# Designing a minibinder against a bacterial DUF1311 protein

The target is a bacterial DUF1311 domain-containing protein.

Target sequence: MISRVIFGLAAGLLVFSNVNARAADDVGVPECDRFITSYETCVTTRAPAAQRPVLTQQIAQMRSQWKALAANPQTRAQLQQACTMQAEQMKQAMAPMGCTF

Starting binder sequence: SPEALFEDFALAYLRAKGPDGVEAFFRRLLERGFERIARRVYRRFRRWARENGLERRYFPASSPVYRALA

The two are predicted to dock like this:
Amino acid sequence: MISRVIFGLAAGLLVFSNVNARAADDVGVPECDRFITSYETCVTTRAPAAQRPVLTQQIAQMRSQWKALAANPQTRAQLQQACTMQAEQMKQAMAPMGCTF
Amino acid sequence: SPEALFEDFALAYLRAKGPDGVEAFFRRLLERGFERIARRVYRRFRRWARENGLERRYFPASSPVYRALA
């Protein structure tokens, strides 16, 4: 009884993780989240398989850094502007590798 | 940074793609106005090719594209 309850609480923790999947990973700035999704898609379709884990890890590090900036109201507006400008430029730069957005 | 990520990605892509279409890749970046990023990728990729004995294979001829990036 106690072991099943404890194991059930662990399963409940997994459910909590699933319930917050979008919010937990999102930067919370739409322009940034669209850019990250596009970049991830481009890497998973166009990068060599051997380099995908390293490139994906670099994207995750960037997402984490941007989440911290987005959580601070003083830097959030600057981040939104940067993501807007960077997203369009990077979409154009990635086109020669066969990525479309 | 998005630019640093692009450089690593582009290098991995070009190495796996092989020598066909390398000039066209850099030409398209230049045409789209990405001179600074194109120059950084070009210098890193050409250096890699030279260090691995592949420069003639990947860069068999001169090109106005490569002169602009040098």
């Amino acid at each position: 009884m106690i072991s099943r309850v404890i194991f059930g609480l662990a399963a409940g923790l997994l459910v909590f993780s699933n319930v917050n999947a979008r919010a937990a990973d999102d930067v919370g700035v739409p322009e940034c989240d669209r850019f990250i999704t596009s970049y991830e898609t481009c890497v998973t379709t166009r990068a060599p398989a051997a380099q995908r884990p390293v490139l994906t890890q670099q994207i995750a590090q960037m997402r984490s850094q941007w989440k911290a900036l987005a959580a601070n109201p003083q830097t959030r507006a600057q981040l939104q502007q940067a993501c807007t400008m960077q997203a369009e430029q990077m979409k154009q730069a990635m086109a020669p590798m066969g990525c479309t957005f | 940074s998005p630019e640093a990520l692009f450089e690593d990605f582009a290098l991995a892509y070009l190495r796996a793609k092989g020598p066909d279409g390398v000039e066209a890749f850099f030409r398209r970046l230049l045409e789209r106005g990405f001179e600074r990023i194109a120059r950084r990728v070009y210098r890193r990729f050409r250096r890699w090719a030279r260090e691995n004995g592949l420069e003639r294979r990947y860069f068999p001829a001169s090109s106005p594209v490569y002169r602009a990036l040098a």

Every structure and every change in binding described here comes from computation, not measurement.

## The first helix and the target's Tyr39

What happens with Leu5His, where the binder's leucine rests against the target's Tyr39, Gln58 and Ile59? The change is predicted to stabilize the complex, giving a new working design. His5 keeps those neighbors, adds Leu55, and hydrogen bonds to Tyr39 and the Leu55 backbone. A ring that both packs and makes polar contacts probably suits this site, although the binder's Ala12 and Ala16 ease away from the target's Pro48.

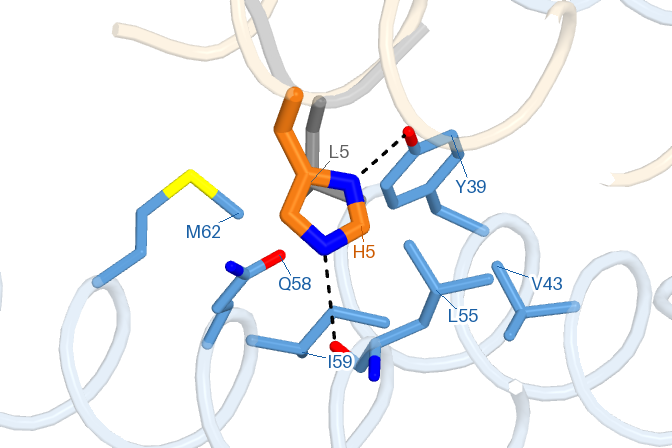
Leu5His beside Tyr39, Leu55, Gln58 and Ile59, with the old side chain gray, the new one orange and target residues blue. These views use one predicted model apiece and draw its polar contacts as dashes; only those that persist from model to model count as bonds in the text.

## The margins near Pro48 and Gln89

The binder's Ala16, on the first helix, only grazes the target's Pro48, so how does Ala16Phe fare? It is far inferior by the score. No reliable bound structure emerges, perhaps because the ring needs more room than this edge offers.

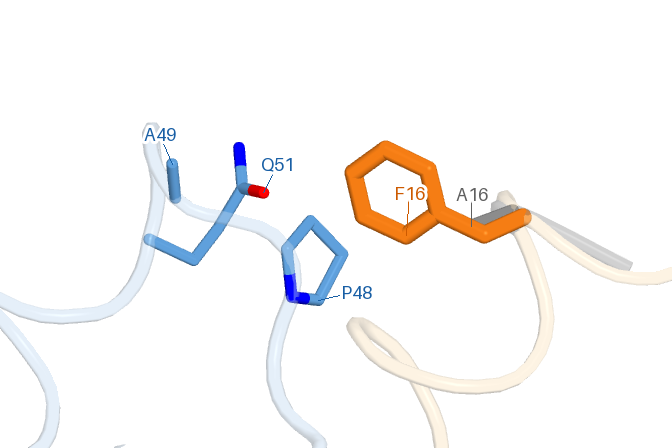
Ala16Phe laid onto the working design's pose, near the target's Pro48, Ala49 and Gln51.

What about Ile37Arg, on the binder's third helix, where isoleucine has no consistent contact with the target? This is predicted to destabilize the complex greatly. Arg37 does hydrogen bond to the target's Gln89, and the binder's Ala16 returns to Pro48, so the contacts leave the loss unexplained.

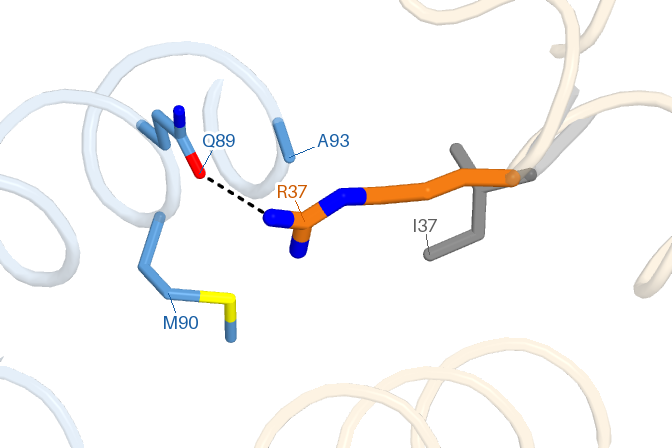
Ile37Arg beside the target's Gln89, Met90 and Ala93.

## The middle of the first helix

The binder's Phe9 sits among the target's Tyr39, Cys42, Val43, Arg46, Ala47, Leu55 and Met97. What does Phe9Tyr do there? The design is much inferior by the score and cannot be placed on the target with confidence. The pocket is largely nonpolar and probably fits phenylalanine closely, making an added hydroxyl costly to bury.

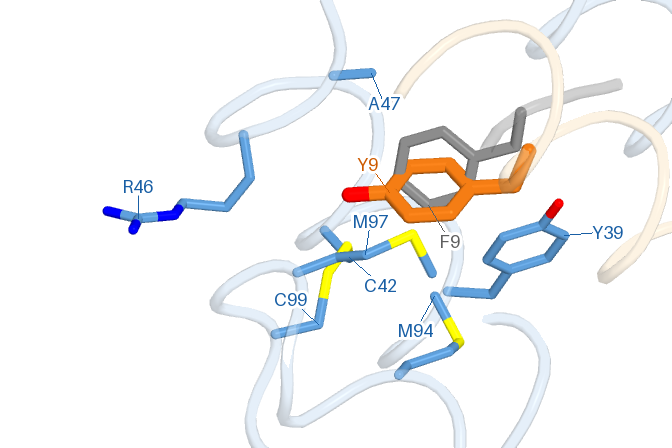
Phe9Tyr among the target's Tyr39, Cys42, Arg46, Ala47 and Met97.

One turn along, the binder's Ala12 touches the target's Gln51. How does Ala12Tyr compare? It is predicted to destabilize the complex. Tyr12 keeps Gln51 and also reaches Leu55, but the added contact brings no benefit. A small side chain may let the helix settle more comfortably.

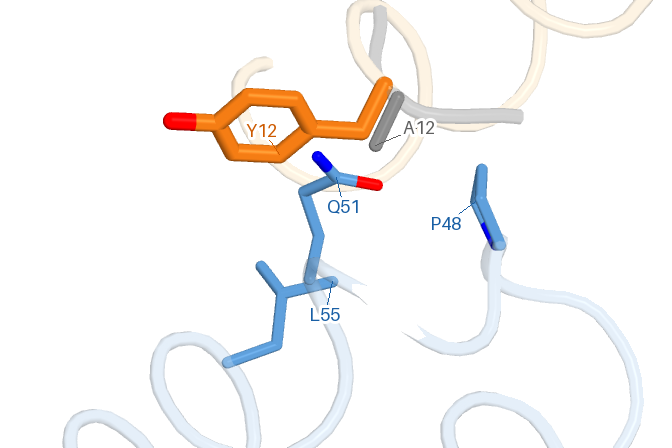
Ala12Tyr near the target's Pro48, Gln51 and Leu55.

And Ala10Glu, where the binder's alanine just brushes the target's Met97? By the score this design falls far below the working design, and its placement is uncertain. A carboxylate beside methionine would plausibly lose water without gaining a charged partner.

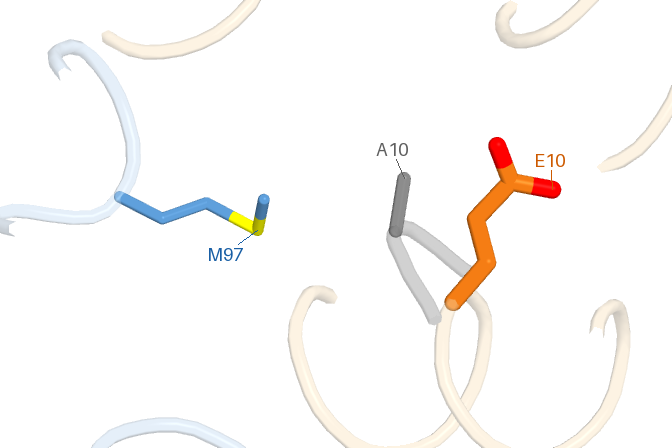
Ala10Glu laid onto the working design's pose, next to the target's Met97.

## The second helix and the target's Pro96

The binder's Arg28 lies against the target's Pro96. What follows from Arg28Tyr? A large destabilization is predicted. Tyr28 touches both Ala95 and Pro96, and the first helix picks up contacts, but the binder's Leu29 and Arg32 lose their hold on Pro96. The rigid ring may disturb how its neighbors gather around the proline.

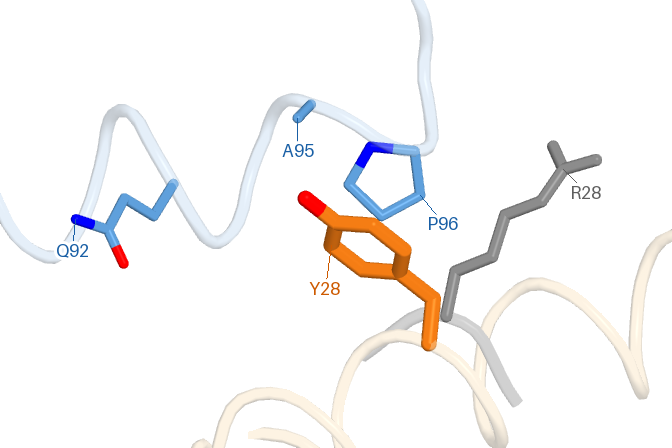
Arg28Tyr beside the target's Gln92, Ala95 and Pro96.

How does the interface respond to Arg32Glu, which replaces a binder arginine that hydrogen bonds to the target's Gln92 and leans on Pro96? The result is far inferior by the score, with no dependable binding arrangement. Glutamate is shorter and oppositely charged, so it probably cannot reproduce arginine's reach and hydrogen bond donation.

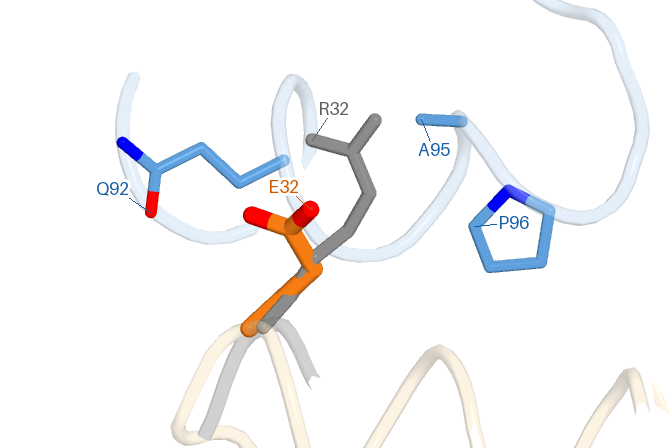
Arg32Glu beside the target's Gln92, Ala95 and Pro96.

## Around Pro48 and the target's methionines

Back at the binder's Ala16, which barely meets the target's Pro48, what does Ala16Leu bring? It is predicted to destabilize the complex severely, leaving the binder without a well-defined position. Leucine is smaller than phenylalanine and favors helices, which suggests that even moderate bulk is the difficulty.

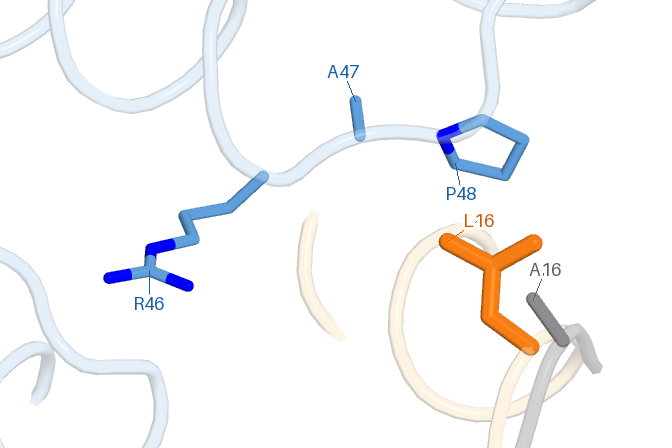
Ala16Leu near the target's Arg46, Ala47 and Pro48.

The binder's Phe6 nestles against the target's Met90, Ala93, Met94 and Met97, and shares a backbone hydrogen bond with Tyr39. Where does Phe6Met land? Far below the working design by the score, and without a trustworthy model of the complex. Methionine is nonpolar too, but its flexible chain probably cannot replace a flat ring among these sulfur-bearing side chains.

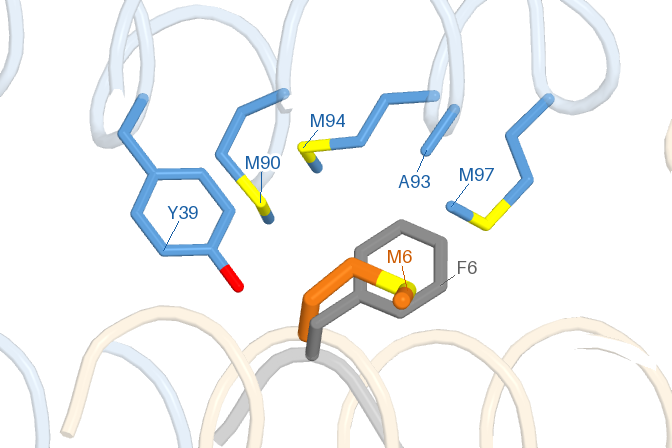
Phe6Met among the target's Tyr39, Met90, Ala93, Met94 and Met97.

What comes of Phe25Leu on the binder's second helix, where the ring covers the target's Pro96 and Met97? The complex is predicted to be much less stable, and no convincing pose is found. Aromatic faces pack well against proline and methionine, and leucine may be too small to span both.

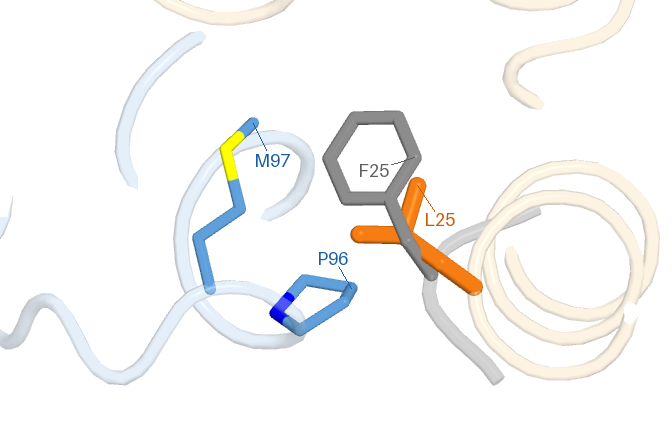
Phe25Leu beside the target's Pro96 and Met97.

How about Phe6Ile, at the binder ring that contacts the target's Tyr39, Ala93 and three methionines? This design is inferior by a wide margin in the score, and its binding mode is unresolved. Isoleucine branches close to the backbone and, like methionine, lacks the broad face that this site seems to need.

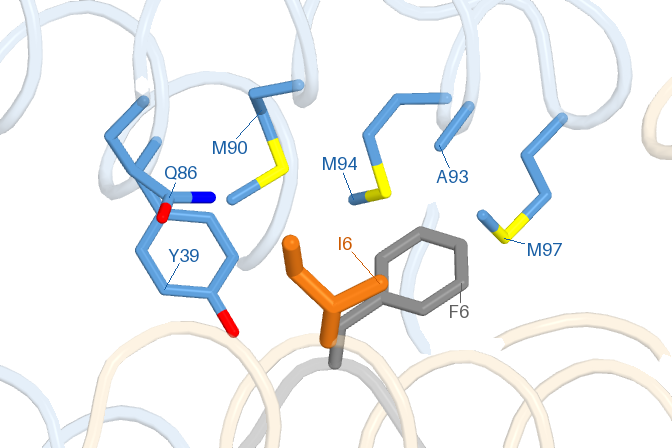
Phe6Ile among the target's Tyr39, Met90, Ala93, Met94 and Met97.

What does Ala16Trp make of the faint contact between the binder's alanine and the target's Pro48? It is predicted to destabilize the complex sharply, again with no reliable structure. Phenylalanine, leucine and tryptophan all fare alike, consistent with a position that needs to stay small.

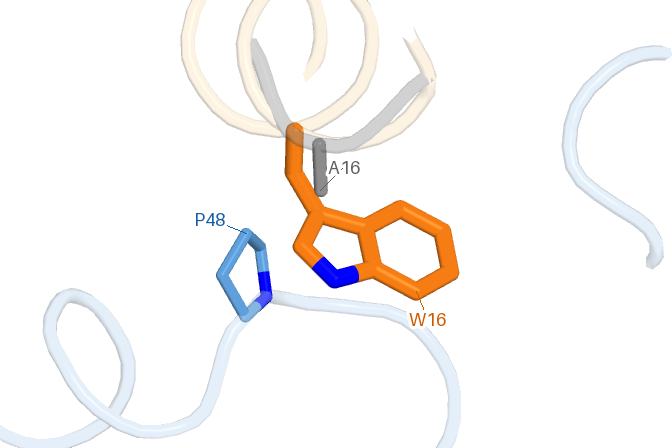
Ala16Trp next to the target's Pro48.

With the binder's Phe6 still against the target's Tyr39, Met90, Ala93, Met94 and Met97, what is the effect of Phe6Tyr? It is superior by the score and joins His5 in the working design. Tyr6 keeps the ring's contacts and adds a hydrogen bond to the Ala93 backbone, though His5 loses its backbone hydrogen bond with Tyr39. The hydroxyl likely pays off because it finds a partner while the aromatic packing stays intact.

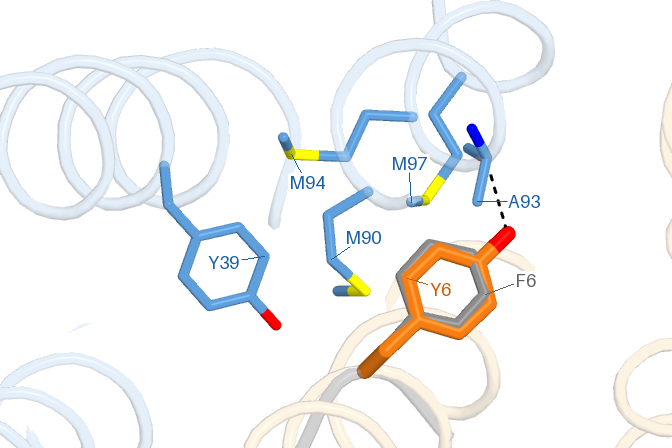
Phe6Tyr among the target's Tyr39, Met90, Ala93, Met94 and Met97.

What if Tyr6Leu then replaces that binder tyrosine, with its methionine contacts and its bonds to the target's Tyr39 and Ala93? The prediction is a large loss of stability, with no confident placement. Leucine offers neither ring nor hydroxyl. Together with methionine and isoleucine, it suggests that being nonpolar is not enough here.

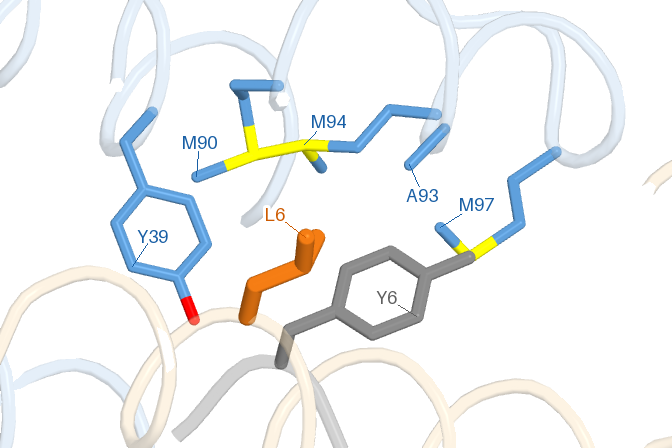
Tyr6Leu among the target's Tyr39, Met90, Ala93, Met94 and Met97.

## The binder's loop and the pocket by Val43

In the loop after the binder's second helix, Phe34 touches the target's Gln89, Gln92 and Ala93. How does Phe34Leu turn out? It is predicted to stabilize the complex and is carried into the working design. Leu34 gives up Gln89 but keeps Gln92 and Ala93. Elsewhere, the binder's Pro2 gains contact with Phe35, its Ala12 and Ala16 meet Pro48, and its Lys17 moves away from the target's like-charged Arg46. The smaller side chain may let the whole binder seat better.

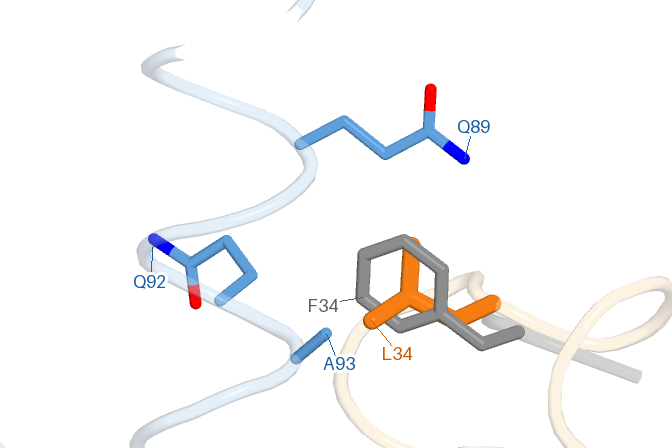
Phe34Leu beside the target's Gln89, Gln92 and Ala93.

What happens with Phe9Leu, where the binder's ring reaches the target's Tyr39, Cys42, Val43, Arg46, Ala47, Leu55 and Met97? The design is far inferior by the score. Leu9 loses Arg46, Ala47 and Leu55. The binder's His5 also gives up its side-chain hydrogen bonds, and gains such as a bond from the binder's Arg15 to Gln51 do not compensate. Leucine seems to underfill a pocket that phenylalanine matches better than either replacement.

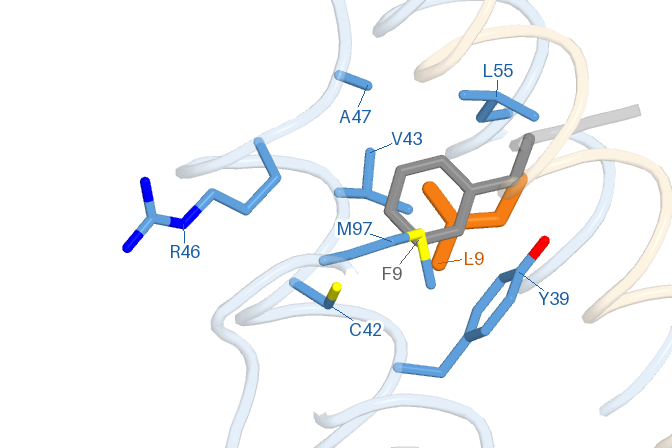
Phe9Leu among the target's Tyr39, Cys42, Val43, Arg46, Ala47, Leu55 and Met97.

## What the target asks of a binder

The best design carries Leu5His/Phe6Tyr/Phe34Leu. It is far superior to the starting binder by the score, and its interface is predicted with confidence.

Final binder sequence: SPEAHYEDFALAYLRAKGPDGVEAFFRRLLERGLERIARRVYRRFRRWARENGLERRYFPASSPVYRALA

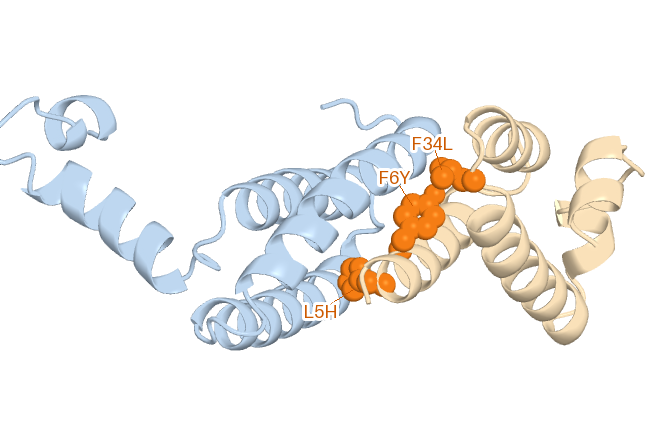
The final complex, with the target pale blue, the binder pale orange and the side chains that differ from the start as orange spheres.

The predictions favor three aromatic anchors on the binder: Tyr6 among the target's methionines, with a hydrogen bond to the Ala93 backbone; Phe9 in the pocket by Tyr39 and Val43; and Phe25 over Pro96 and Met97. Beside them, they prefer histidine at binder position 5, where it can hydrogen bond to Tyr39 and the Leu55 backbone. They also favor keeping the binder's Arg28 and Arg32 along the stretch from Gln92 to Pro96, with leucine rather than phenylalanine at position 34.

On the same computed evidence, binder positions 10, 12 and 16 are best left as alanine. Things to avoid are nonaromatic replacements for the anchors, a hydroxyl at position 9, bulk near the target's Pro48, glutamate at 10 or 32, tyrosine at 28 and arginine at 37. An extra contact is no guarantee of a gain here: the predictions appear to reward side chains that fit their own site and leave their neighbors well seated.